The target is a DUF6876 domain-containing protein from Chroococcidiopsis.

Target sequence: MNDCQTTELTRELLAQFRGTTLFYPHPSQHFLCTEGVCYLVEKSSAQWLLDAIASYQPFLRKDPYLRHCQHWQLTVDIDRSAKLMCAKGFINAAVVEKIERTDFPLSELELYLVDGILQLSTEYCCT

Starting minibinder: SSAEERIYRLVEEIGRRDPDLREPALESFEYFRRLYRRASPSDAERLARRMEALLKFVLRQLQ

All structures and binding effects described here are model predictions, and none is an experimental result.

The first variant combines A25→V, R50→V and L54→F. In the starting binder, A25 touches target F59, and L54 rests against target S55, Y56 and F59. R50 hydrogen-bonds to target S55 and the A52 backbone and forms a salt bridge with E97. Predicted affinity falls steeply, and no reliable bound structure emerges. Valine cannot make arginine's polar contacts, which is a plausible cause, though three simultaneous swaps cannot be judged separately.

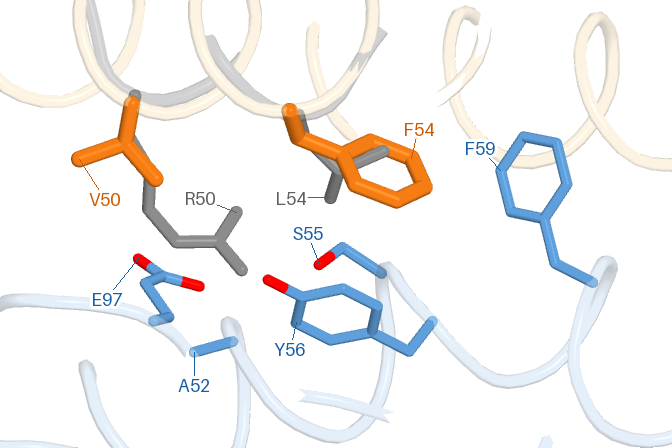
R50→V and L54→F overlaid on the parent's pose, with old side chains gray, new ones orange, and target A52, S55, Y56, F59 and E97 blue. Only one of the repeated predictions is pictured each time, with dashes for its possible hydrogen bonds; only those that persist from model to model count as bonds in the text.

P24→Y replaces a proline in the binder's second helix that lies against target P58 and F59. Computed binding goes down sharply. The model cannot place this variant with confidence, so its contacts are unknown. A compact proline may fit these two target rings in a way that the much longer tyrosine cannot.

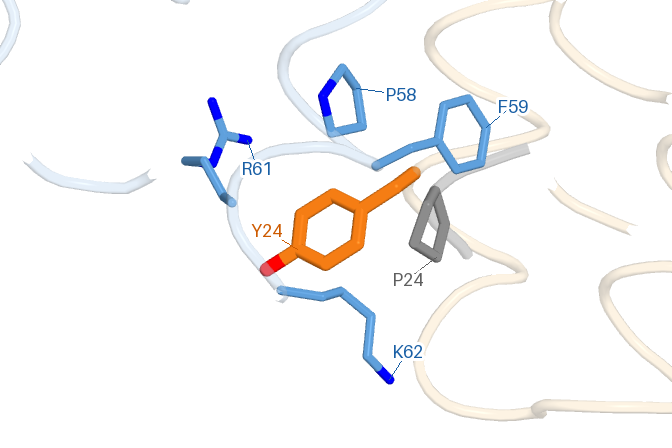
P24→Y beside target P58, F59, R61 and K62.

A25→G, Y31→F and L54→E come together. Binder A25 and L54 both touch target F59, while Y31 lies along target H26, P27 and S28 and hydrogen-bonds to D51. The variant comes out far behind in the prediction, with no dependable pose. Any of the swaps could contribute: glycine tends to weaken helices, phenylalanine lacks the hydroxyl, and glutamate brings charge to an aromatic patch.

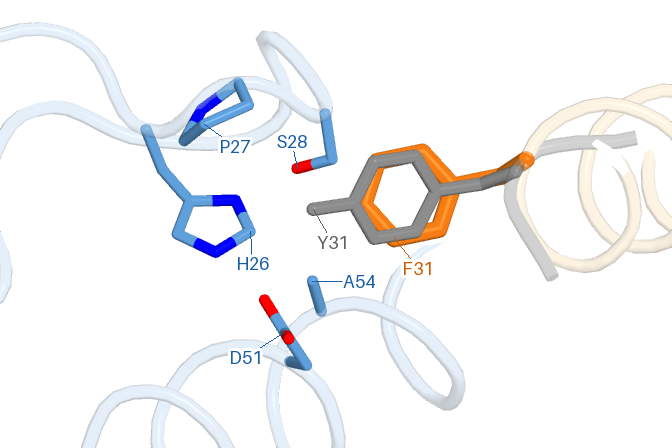
Y31→F overlaid on the parent's pose, near target H26, P27, S28 and D51.

V58→F enlarges a third-helix residue that touches target F59. Predicted binding is greatly reduced, even though the new ring reaches both Y56 and F59 on the target. The contacts do not explain the loss, and touching more of the target is evidently no guarantee of a better design.

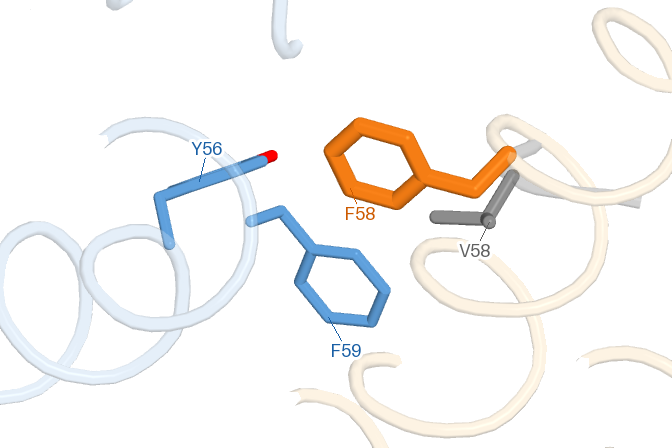
V58→F with target Y56 and F59.

L35→M changes a binder leucine that sits against target D51. The swap is predicted to be severely damaging, and the binding mode becomes uncertain. Methionine is similar in size but unbranched and more flexible. That might matter, but the single original contact says little about why the effect is so large.

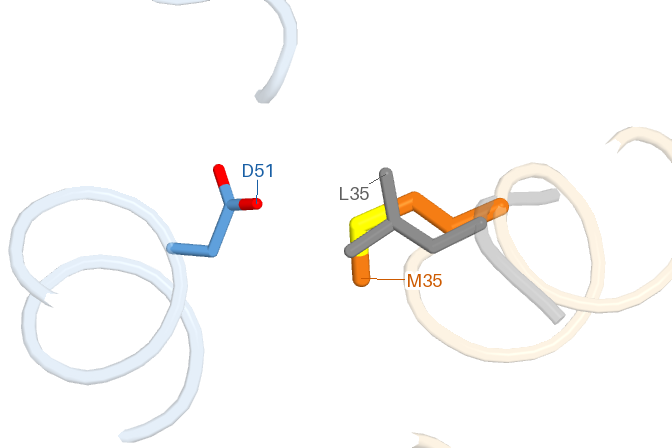
L35→M next to target D51.

Another variant carries L21→R, L35→V and L54→F. These binder leucines touch target K62, target D51 and the target's S55, Y56 and F59 patch, respectively. Predicted affinity falls a long way, without a trustworthy structure. Arginine could repel K62, valine shortens the reach toward D51, and phenylalanine may crowd its patch, but none is tested alone here.

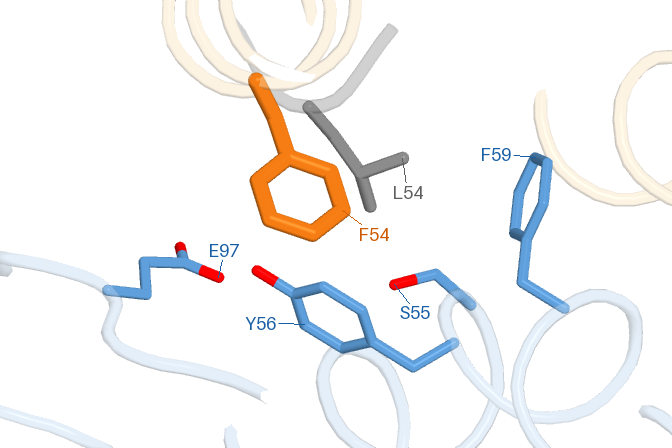
L54→F overlaid on the parent's pose, among target S55, Y56, F59 and E97.

R50→L, on its own, replaces the arginine that bonds to target A52, S55 and E97. Computed binding goes down heavily, and the model settles on no clear pose. Leucine offers hydrophobic surface but neither charge nor side-chain hydrogen bonds, so this site probably depends on arginine's polar tip.

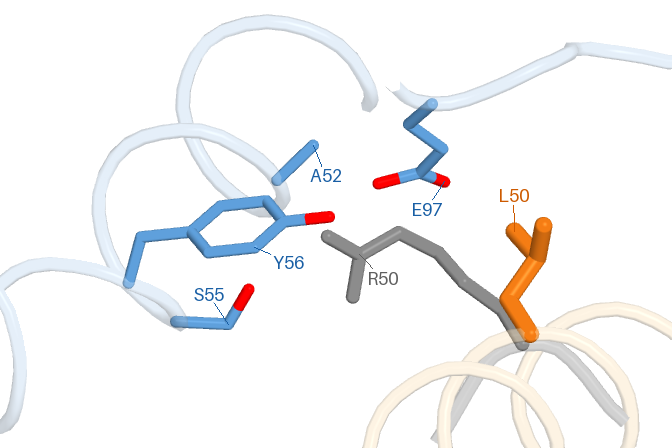
R50→L overlaid on the parent's pose, facing target A52, S55, Y56 and E97.

A25→F puts a large ring in place of the binder methyl group that touches target F59. Predicted affinity rises, and this variant becomes the parent. F25 lies against target P58, and the surrounding contacts shift. Binder D18 and D20 gain salt bridges to target K62, and binder S28 gains a hydrogen bond to target H30. D20 loses its backbone bond to K62, P24 leaves target F59, and binder E27 no longer rests on H30. Aromatic rings pair well with proline, so the gain may reflect both this pairing and the new salt bridges.

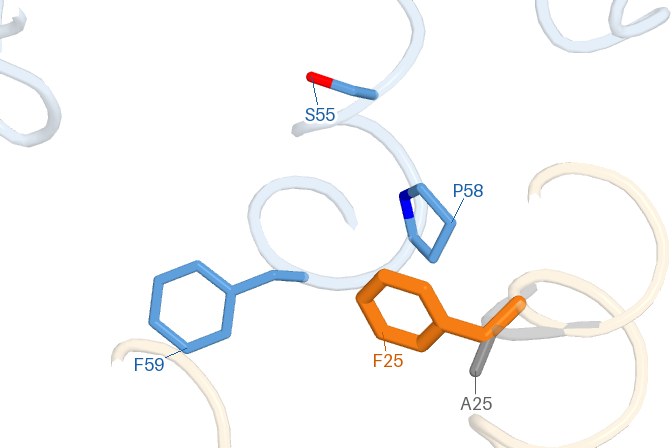
A25→F with target S55, P58 and F59, the old binder overlaid on the new pose.

On the new parent, Y31→F removes only the hydroxyl from the tyrosine that touches target H26, P27 and S28 and hydrogen-bonds to D51. Predicted binding is drastically reduced, and the complex is no longer modelled reliably. Since the ring is retained, the hydrogen bond to D51 is the likely missing piece.

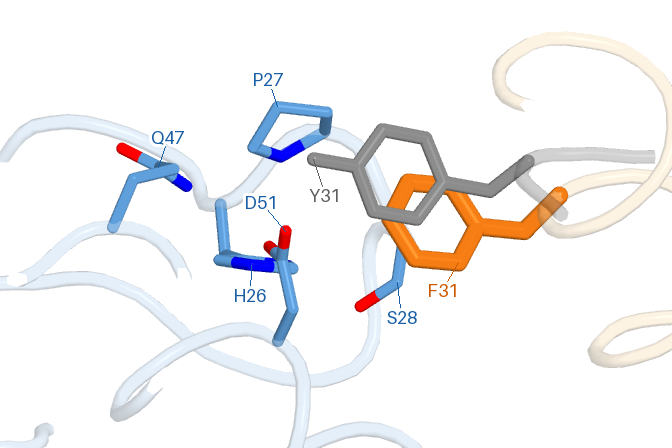
Y31→F near target H26, P27, S28, Q47 and D51.

F57→Y adds a hydroxyl to a binder ring that, in this parent, touches target F59. The prediction puts the variant far behind. Y57 still touches F59, so the contacts offer no clear explanation. One possibility is that the hydroxyl gives up water without finding a partner.

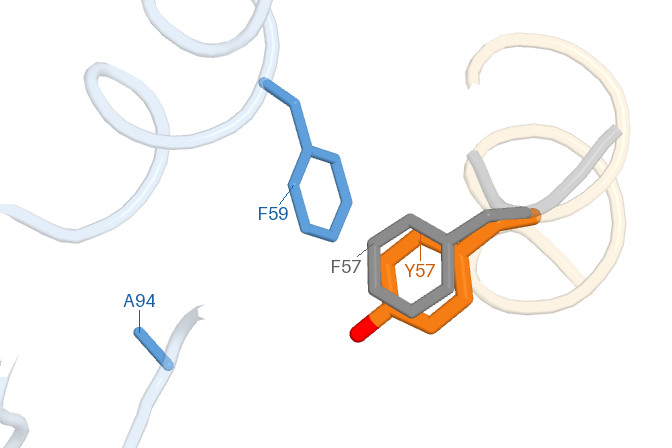
F57→Y with target F59 and A94.

R50→Q substitutes a neutral amide for the arginine, which now touches target A52, hydrogen-bonds to S55 and pairs with E97. Predicted affinity falls markedly, leaving the pose unresolved. Glutamine can hydrogen-bond but is shorter and uncharged. Taken with the leucine result, this suggests that the site needs arginine's reach or positive charge.

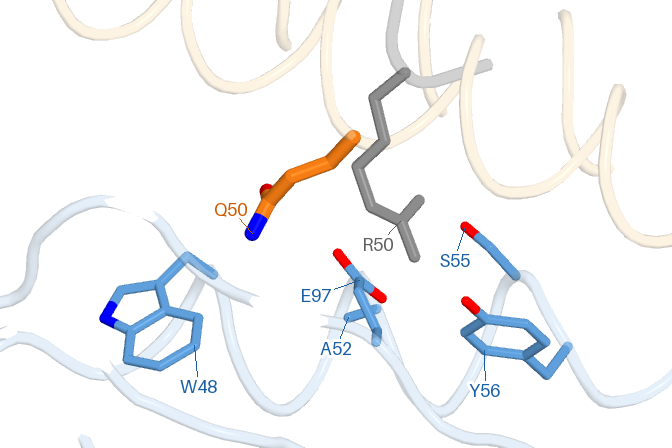
R50→Q among target W48, A52, S55, Y56 and E97.

S28→H enlarges the binder serine that hydrogen-bonds to target H30. This is predicted to be highly damaging. The histidine keeps that bond and also touches target A54 and S55, while binder F57 gains contact with target Y56. These additions do not account for the decline, although the ring may be too bulky to sit comfortably against the target helix.

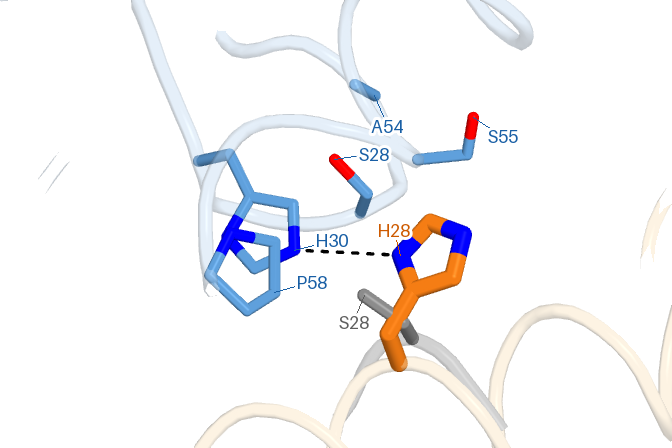
Binder S28→H with target S28, H30, A54, S55 and P58.

Y31→T, R50→Y and Q61→L are tried together. Binder Y31 bonds to target D51, R50 bonds to target S55 and E97, and Q61 touches target F59. Computed binding goes down by a wide margin, and no convincing complex forms in the model. Losing two residues already sensitive to single swaps is probably enough, so little can be learned about L61.

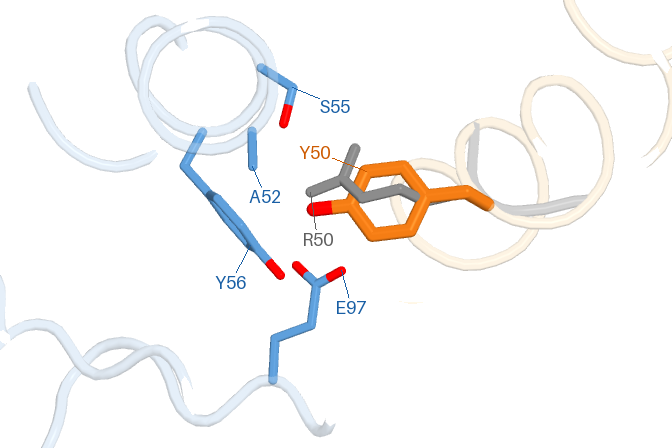
R50→Y overlaid on the parent's pose, near target A52, S55, Y56 and E97.

R50→E reverses the charge of the binder residue paired with target E97 and bonded to S55. Predicted binding is reduced severely, with no credible pose. Two carboxylates would face each other, so repulsion probably adds to the loss of the salt bridge.

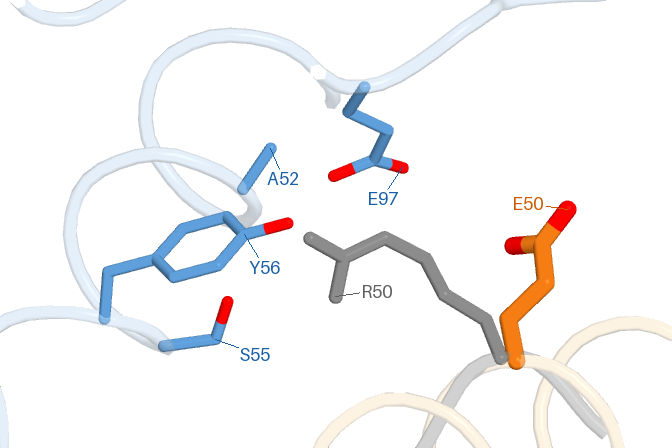
R50→E overlaid on the parent's pose, facing target A52, S55, Y56 and E97.

The next variant has Y31→M, R34→P and F57→Q. Binder Y31 covers the target's H26 to S28 loop and bonds to D51, R34 hydrogen-bonds to the backbone of target P27, and F57 touches target F59. It comes out a long way behind in the prediction, and its placement is uncertain. Two aromatic rings are gone and the proline may distort the second helix, but their shares in the loss are unknown.

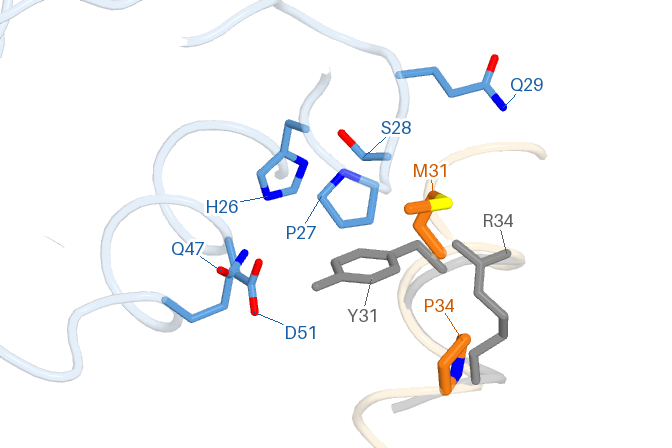
Y31→M and R34→P overlaid on the parent's pose, beside target H26, P27, S28 and D51.

P24→K, R34→K and R50→Q change the binder residues that touch target P58, bond to the target P27 backbone and pair with target E97, respectively. Predicted affinity falls sharply, and the model finds no stable arrangement. R50→Q alone has the same effect on this parent, so the two lysines cannot be assessed.

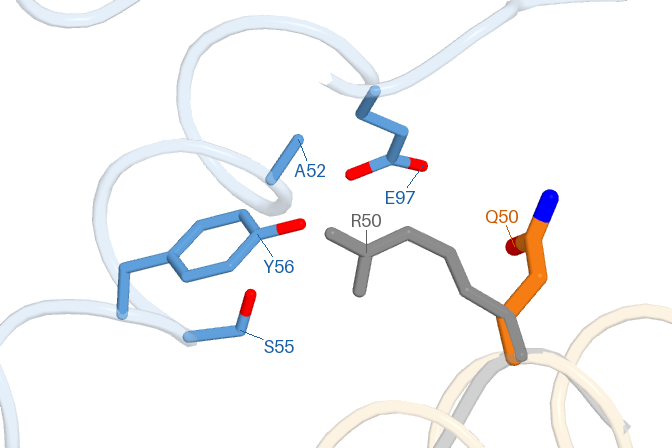
R50→Q overlaid on the parent's pose, with target A52, S55, Y56 and E97.

S28→T arrives with M51→H and A53→R. Binder S28 hydrogen-bonds to target H30, while M51 and A53 make no consistent contact with the target. Predicted binding is improved, and all three swaps pass into the new parent. T28 keeps the bond to H30, and H51 and R53 also lack any consistent contact. Binder F32 now touches target D51 and S55, F57 reaches target Y56, and R34 loses its bond to target P27. Threonine preserves the hydroxyl with much less bulk than histidine, and the other two swaps may adjust how the helices sit. No single swap can take the credit.

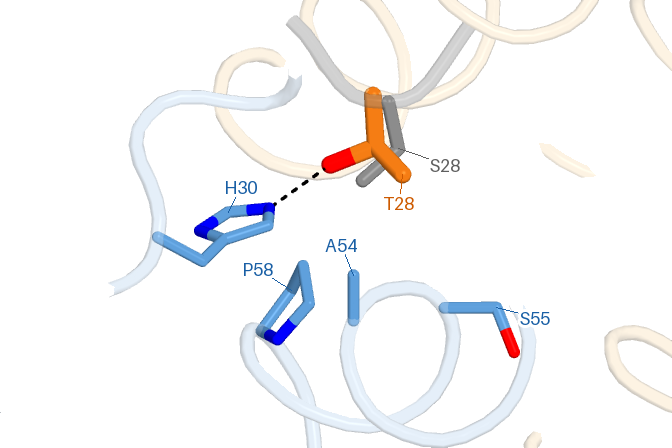
S28→T with target H30, A54, S55 and P58.

D18→I, F25→S and L35→V are applied to this parent. Binder D18 forms a salt bridge with target K62, F25 now touches both P58 and F59 on the target, and L35 only grazes target D51. The combination is predicted to be strongly damaging. I18 merely brushes K62, S25 touches F59 but not P58, and V35 has no lasting contact. Binder I14, L21 and L54 come into contact with target F59 as F57 and Q61 leave it. The lost salt bridge and the lost ring against P58 are the likeliest causes, as both features appeared with A25→F.

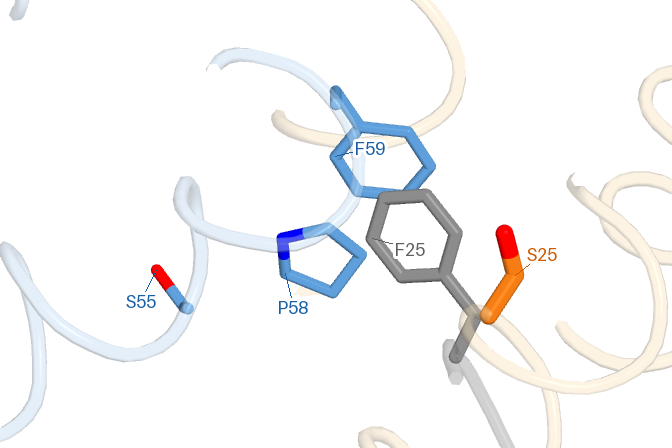
F25→S beside target S55, P58 and F59.

F25→Y, Y31→I and R50→F alter the binder residues that cover target P58 and F59, bond to target D51 and pair with target E97, respectively. Computed binding goes down steeply, and no pose can be trusted. The lost polar groups at 31 and 50 probably suffice to explain this, leaving open whether position 25 accepts tyrosine.

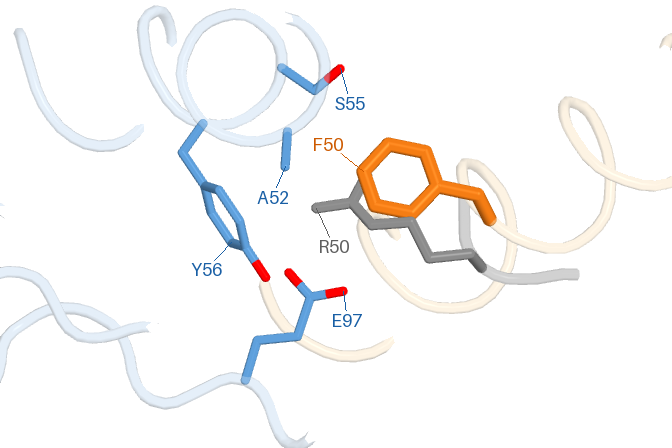
R50→F near target A52, S55, Y56 and E97.

The best design overall carries A25→F, S28→T, M51→H and A53→R. It comes out far ahead of the starting binder in the prediction, and its interface is modelled with confidence.

Final minibinder: SSAEERIYRLVEEIGRRDPDLREPFLETFEYFRRLYRRASPSDAERLARRHERLLKFVLRQLQ

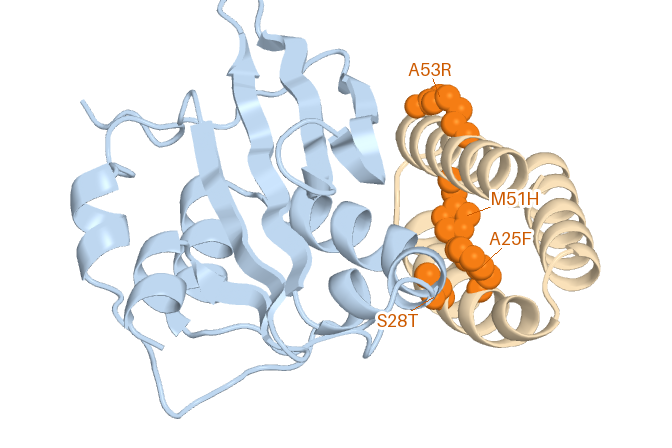
The whole final complex, with the target pale blue, the binder pale orange and the side chains that differ from the start as orange spheres.

For this target, the predictions favor two polar anchors on the binder. One is arginine at 50, reaching target S55 and E97, where leucine, glutamine and glutamate each fare far worse. The other is tyrosine at 31, with its ring on the target's H26 to S28 loop and its hydroxyl available to D51.

The target's Y56, P58 and F59 favor a closely fitted, mostly nonpolar surface: proline at binder position 24, phenylalanine at 25 and 57, leucine at 54 and valine at 58. The best design also sets aspartates at 18 and 20 against target K62, a small hydroxyl-bearing residue at 28 against target H30, and F32 against target D51 and S55. Its H51 and R53 have no demonstrated role of their own.

The predictions argue against removing either anchor, adding a hydroxyl at 57, exchanging leucine for methionine at 35, or placing bulky rings at 24, 28 or 58, even where a ring makes extra contacts.